The target was a CinA C-terminal domain-containing protein from Alphaproteobacteria.

Target sequence: MKHFNDLDKLINILKKKKVKVCIAESLTGGKVAYSFIKIKGASEIFDFSIVCYSNNSKSYFFNADKIIKKYGVVSYETAKIMLDKIQNFTISQKRLRLSCTGYASQSLSNQNIDVGTVYIGVGFGTKTKIIKKKFRNNGRVSIINSTINALIYESIQILSR

Starting binder sequence: MKDFDELSSDELLDELVKLYKAAKKDGVDEDSPEGQALLAAARARFGAPIVVEDDDDDDDDEYTVIIDYDDKLGKFKSDGPTVLFKS

Predicted structure:
């Protein structure tokens, strides 16, 4: 129930402020975008999402190659560059900017990752937050949904300041 | 004593969470030389206010660390703490 109420609240704030969302997604696979697009009149509050799941796509779209090689794909620095670079894909209007990258399940090639660690970024105007979340590992879908809930919650906070 | 400047940002944030939990549970002195070195390293690395929170009262592994670039005071303060442990 909290998740449902928070999304409706965010949508109403976006409509009242005439603010659209733009998103740099990874682990969430487009589900953040879908949360906005599924409503009637989504074009009032949604601009675009870029799903960059692979390291190469993050390097290409967000110029993240050096950052990923030095700091890793799930890191403060990667979430920040995704958030900062999403501005390059919009005209000079105020946008609610979102980014996320994290470990939703164990890697077949790397058993040392900390599943449930997710970095999210939220920005509006000059306001920016980068947030490290550690979620309980209740499964891949649970971690993805928790990431979406955290993005919605933090969007409300940054828009209400 | 650890060399916090050699830690990754992820590792540095994990050290902040450890300090928060130790201070909350056992009253560990944040003013110790190691505690102050950690706070100084975090201030230097992120250059913004940091908030550490527990997401659950059951002492599990869930937590949140917020690095908030909205506060210009955090970038211009000469001697104020930039880390807040919030329960």

All structures and binding changes described here are computational predictions, not experimental observations.

## Variant 1: D61R and D68W

With D61R and D68W, the modelled interface deteriorated sharply, and the starting design remained the baseline. D68, on the binder's second strand, had rested against target K129 and formed a salt bridge with target R161. Tryptophan kept the packing but could not pair with the charge, and binder S9 also lost its packing against target Y76. Loop position 61 only grazed target K134 with either side chain. Both edits removed negative charge near basic target residues, a plausible shared cause.

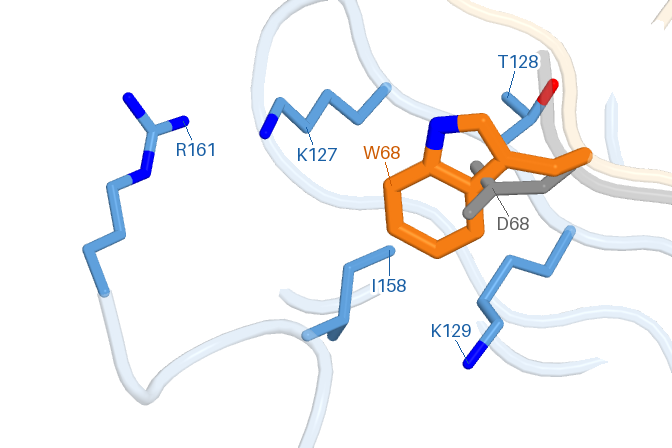
D68W near target K129 and R161, with the old side chain in gray, the new one in orange and target residues in blue. The close-ups each come from a single predicted structure, whose polar contacts are dashed; the text counts only contacts that most of the models share.

## Variant 2: E62Y, V65Y and Y69Q

E62Y, V65Y and Y69Q were together predicted to be very harmful and were discarded. In the baseline, binder loop residue E62 lay against target F135 and R136, holding the latter by a salt bridge and a hydrogen bond to its backbone. Binder strand residues V65 and Y69 made backbone hydrogen bonds with target K132 and T128, respectively, and Y69 also engaged target Y76. The variant could not be placed reliably, so its contacts were unknown.

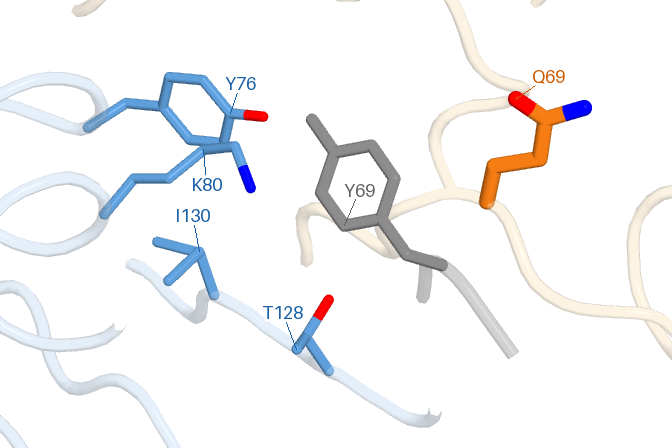
Y69Q with target Y76, K80, T128 and I130.

## Variant 3: F46H, E62R and D70Y

The modelled interface deteriorated greatly under F46H, E62R and D70Y, leaving the baseline unchanged. F46, in the binder's second helix, had leaned on target Y76, while binder loop residues E62 and D70 had paired with target R136 and R161. No trustworthy bound arrangement emerged. Removing both acids, and putting an arginine opposite an arginine, may have spoiled the charge match.

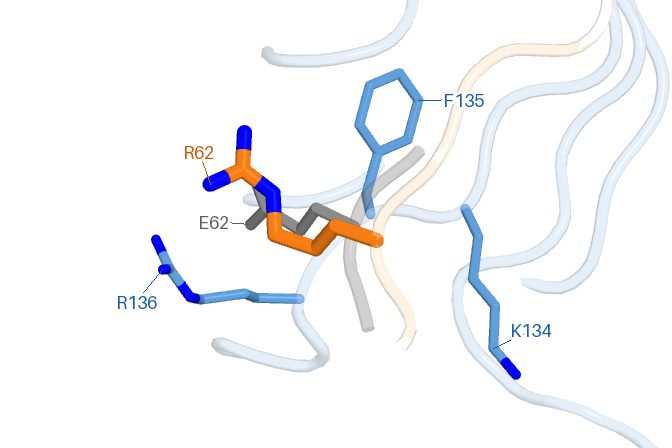
E62R beside target K134, F135 and R136.

## Variant 4: D10Q, F46M and D55E

Combining D10Q, F46M and D55E was predicted to do severe harm, and none was kept. D10, in the binder's first helix, had hydrogen-bonded to target Y119 and formed a salt bridge with target K132; binder loop residue D55 had paired with target K133. The variant's position on the target was uncertain. Glutamate preserves the charge at 55, so the lost charge at 10 and the lost ring at 46 were likelier suspects.

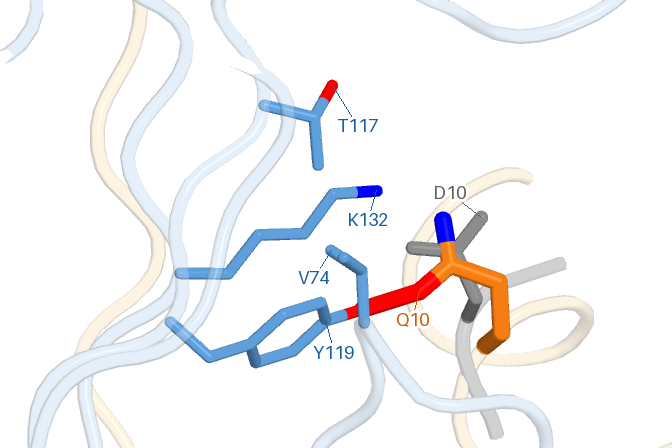
D10Q among target V74, T117, Y119 and K132.

## Variant 5: Y63F and I66T

Y63F and I66T improved the modelled interface, and this variant became the baseline. Both sat on the binder's second strand. Like tyrosine, F63 lay against target K132 and K134 and shared a backbone hydrogen bond with K134, so these contacts needed no hydroxyl. T66 retained isoleucine's contact with target I131 and also touched target K129. Threonine suits strands and may have fitted this partly polar surface better, but neither edit was tested alone.

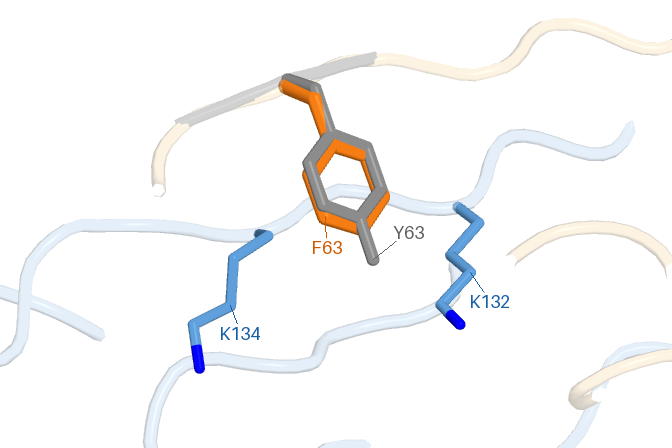
Y63F alongside target K132 and K134.

## Variant 6: E6K, S8N and D71P

E6K, S8N and D71P were predicted to be harmless but brought no gain, so the baseline stood. Binder loop positions 6 and 8 had no persistent contact with the target before or after. In the binder's third helix, P71 settled against target T126 and K127, where aspartate had made no lasting contact. Added contact did not by itself mean stronger predicted binding.

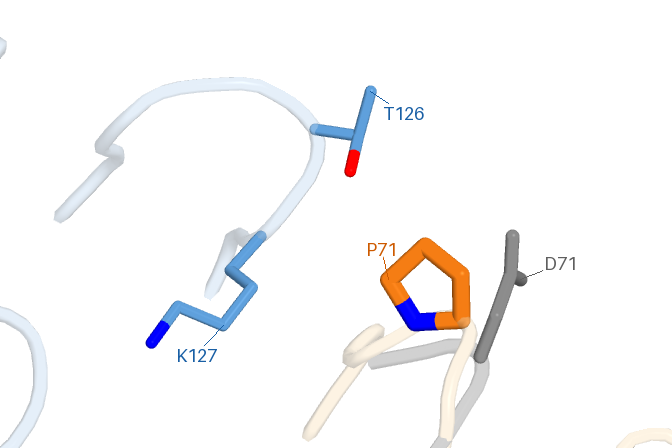
D71P next to target T126 and K127.

## Variant 7: E62V, D71P and D79N

The modelled interface held about level with E62V, D71P and D79N, and the variant was not adopted. Binder V62 still touched target R136 but gave up glutamate's polar bonds to it and the contact with target F135. Meanwhile, binder D56 picked up a salt bridge to R136, possibly compensating. Binder P71 met target T126, and loop position 79 stayed out of the interface.

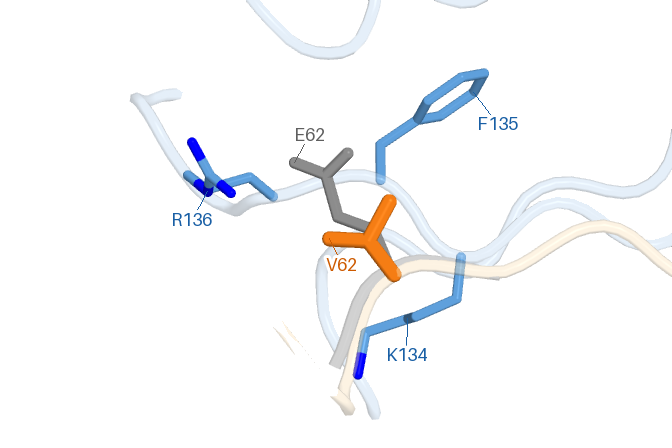
E62V with target K134, F135 and R136.

## Variant 8: F63Y and Y69F

F63Y and Y69F were predicted to be neutral together and were not carried forward. Restoring tyrosine at binder position 63 changed none of its contacts. Binder F69 lost the hydrogen bond to target Y76 but kept its packing with Y76 and T128 and its backbone bond to T128. The hydroxyl at 69 therefore appeared dispensable, although the two edits could have offset each other.

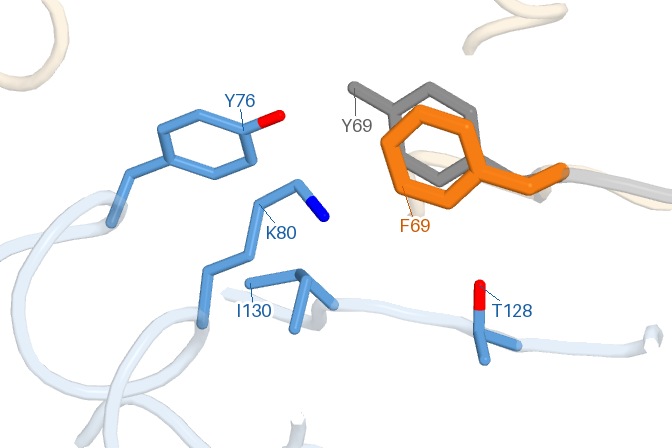
Y69F near target Y76, K80, T128 and I130.

## Variant 9: Y20Q, E62V and D71P

Y20Q, E62V and D71P were predicted to be helpful as a set, and all three entered the baseline. Again, binder V62 kept only its packing against target R136, while binder D56 gained a salt bridge to that arginine. Binder P71 merely brushed target T126, and position 20, in the first helix, made no stable contact in either form. This variant differed from variant 7 only in carrying Y20Q instead of D79N, so direct contacts did not explain its advantage.

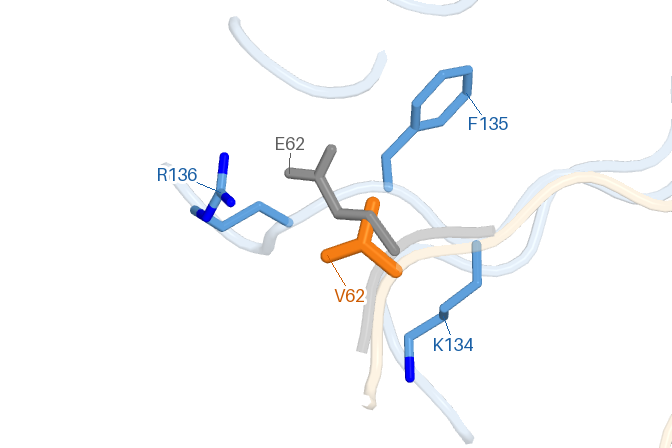
E62V shown against target K134, F135 and R136.

## Variant 10: F63L and L73M

After F63L and L73M, the modelled interface deteriorated, and both edits were dropped. Binder L63 preserved the contacts with target K132 and K134, while M73, in the third helix, lost leucine's faint touch on target R161. The binder's acidic loop also changed its bonding: D56 and D59 lost salt bridges to target R136, D59 and D60 gained backbone hydrogen bonds to it, and D61 paired with target K133. A flat ring may support the lysine chains better than leucine, but these other changes clouded the cause.

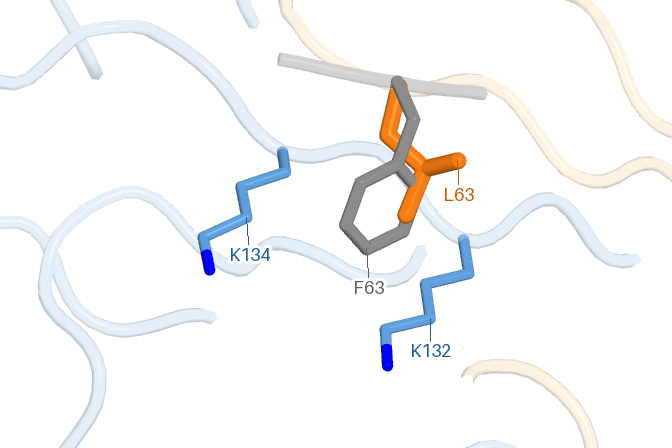
F63L beside target K132 and K134.

## Variant 11: L13F, D14Y and P71F

The prediction for L13F, D14Y and P71F was strongly harmful, so the baseline was retained. In the binder's first helix, L13 had touched target K132, and F13 reached target Y76 and Y119 as well. Binder Y14 exchanged aspartate's salt bridge with K132 for a hydrogen bond to target D114, and binder F71 made fuller contact with target T126. The lost charge pair, or the strain of fitting larger rings, may have outweighed the added packing.

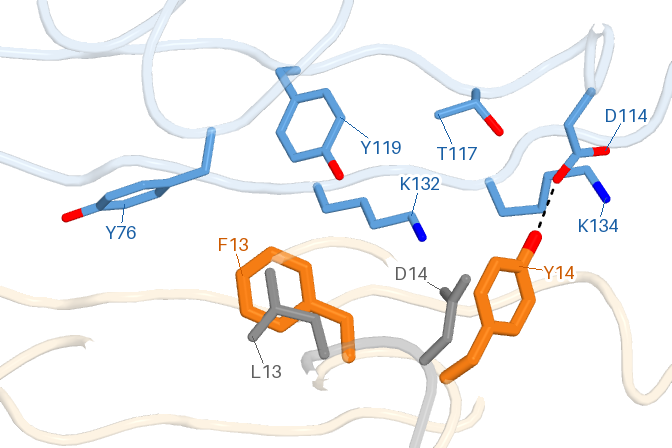
L13F and D14Y with target residues including Y76, D114, Y119 and K132.

## Variant 12: V62E, F63Y and I67V

V62E, F63Y and I67V made the modelled interface deteriorate and were set aside. Binder E62 recovered its earlier contacts with target F135 and R136, while binder D56 lost its bridge to R136, as though the acids competed. Position 63 kept its contacts. On the binder's second strand, V67 still touched target Y76 and bonded to the backbone of target I130. The shorter side chain may have filled that space less well, but its effect could not be separated from the two reversions.

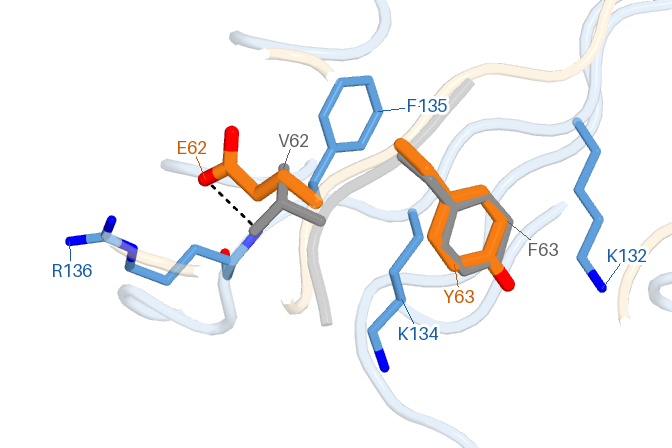
F63Y and V62E along target K132, K134, F135 and R136.

## Variant 13: S9H, F46E and Y69S

A large deterioration of the modelled interface followed S9H, F46E and Y69S, and the baseline stayed in place. Binder helix residues S9 and F46 had both rested on target Y76, with S9 also hydrogen-bonding to target E77. In this baseline, binder Y69 contributed its backbone bond to target T128. The variant yielded no dependable binding geometry. Crowding at 9 and a charge in place of the ring at 46 could have disrupted the fit around Y76.

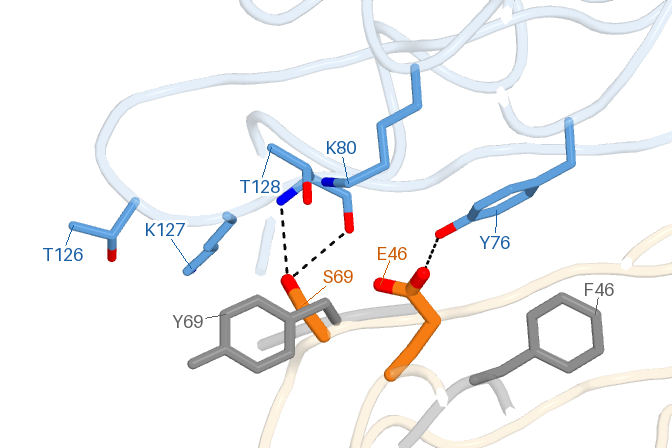
Y69S and F46E near target residues including Y76, K80 and T128.

## Variant 14: D31N and S87N

D31N and S87N left the modelled interface essentially unchanged and were not retained. Both lay in binder loops, with position 87 at the chain's end, and neither engaged the target consistently before or after. Losing an acid seemed tolerable here, where it had no target partner.

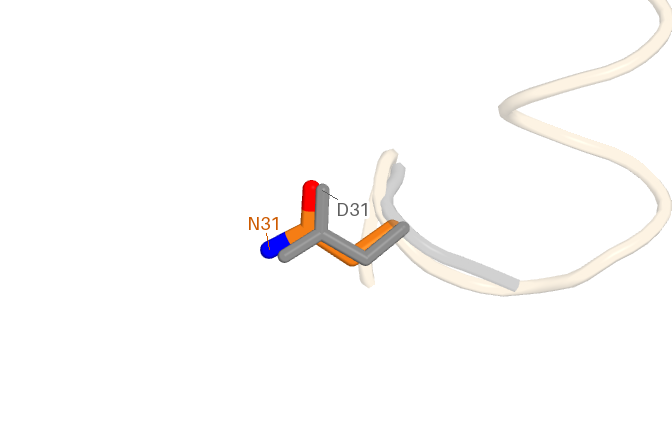
D31N, with no target residue close enough to be drawn.

## Variant 15: K24R and D79N

K24R and D79N were predicted to be harmless, with no benefit to displace the baseline. The first preserved a positive charge in the binder's first helix, and the second neutralized a loop acid. Neither the old nor the new residues held on to the target, consistent with the flat result.

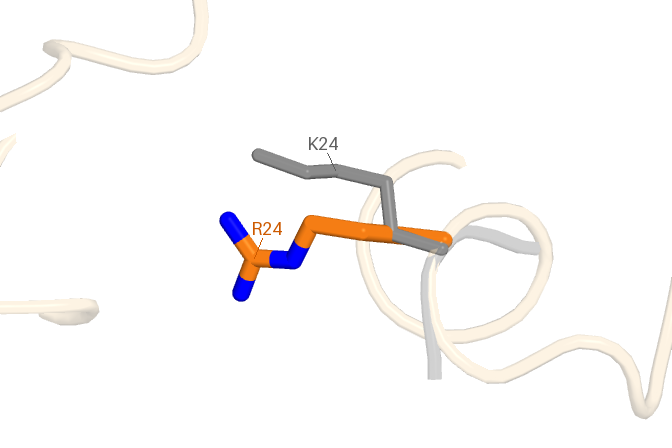
K24R, with no target residue near enough to appear.

## Variant 16: D10Y and D61N

D10Y with D61N was predicted to be highly harmful, and the pair was rejected. Binder D10 had linked target Y119 and K132, whereas binder D61 had only skimmed target K134. The new complex was too uncertain to read contacts from. As in variant 4, replacing D10 accompanied a large setback, suggesting that a small acid mattered there, although neither variant isolated it.

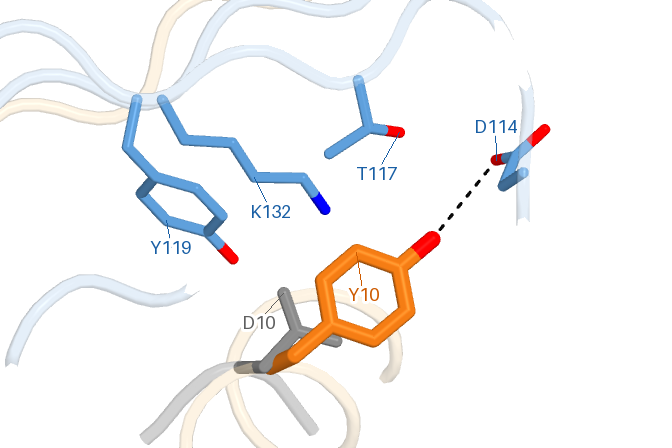
D10Y among target D114, T117, Y119 and K132.

## The final design and what the predictions favored

The best design was variant 9, carrying Y20Q, E62V, Y63F, I66T and D71P. Its interface was modelled with confidence and was predicted to be greatly improved over the start.

Final binder sequence: MKDFDELSSDELLDELVKLQKAAKKDGVDEDSPEGQALLAAARARFGAPIVVEDDDDDDDDVFTVTIDYDPKLGKFKSDGPTVLFKS

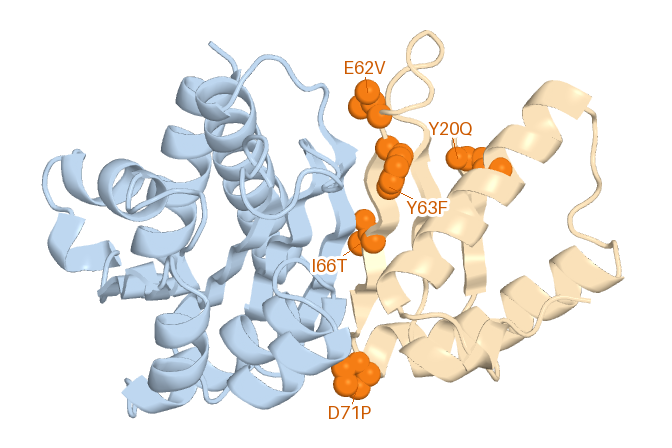
The whole final complex, with the target in pale blue, the binder in pale orange and side chains that differ from the start as orange spheres.

The predictions favored a binder strand paired with the target's strand, with backbone hydrogen bonds from binder positions 63, 65, 67 and 69 to target K134, K132, I130 and T128. The preferred strand had an aromatic ring at 63 against the lysines, threonines at 64 and 66 against target K133 and I131, and isoleucine at 67. Either tyrosine or phenylalanine appeared acceptable at 69. Target Y76 was met by the binder's small S9 and hydrophobic F46 and I67.

Around this strand, the predictions favored acids facing the target's basic residues: binder D10 and D14 for K132, D56 and D59 for R136, and D68 and D70 for R161. Valine sufficed at binder position 62 when other loop acids served R136.

The predictions disfavored combinations that removed the binder's acids at 10, 14, 68 or 70, replaced F46, or put leucine at 63 or valine at 67. Bulky rings that added packing at the expense of those salt bridges also fared poorly. Because every variant combined edits, these preferences for individual positions remained inferences.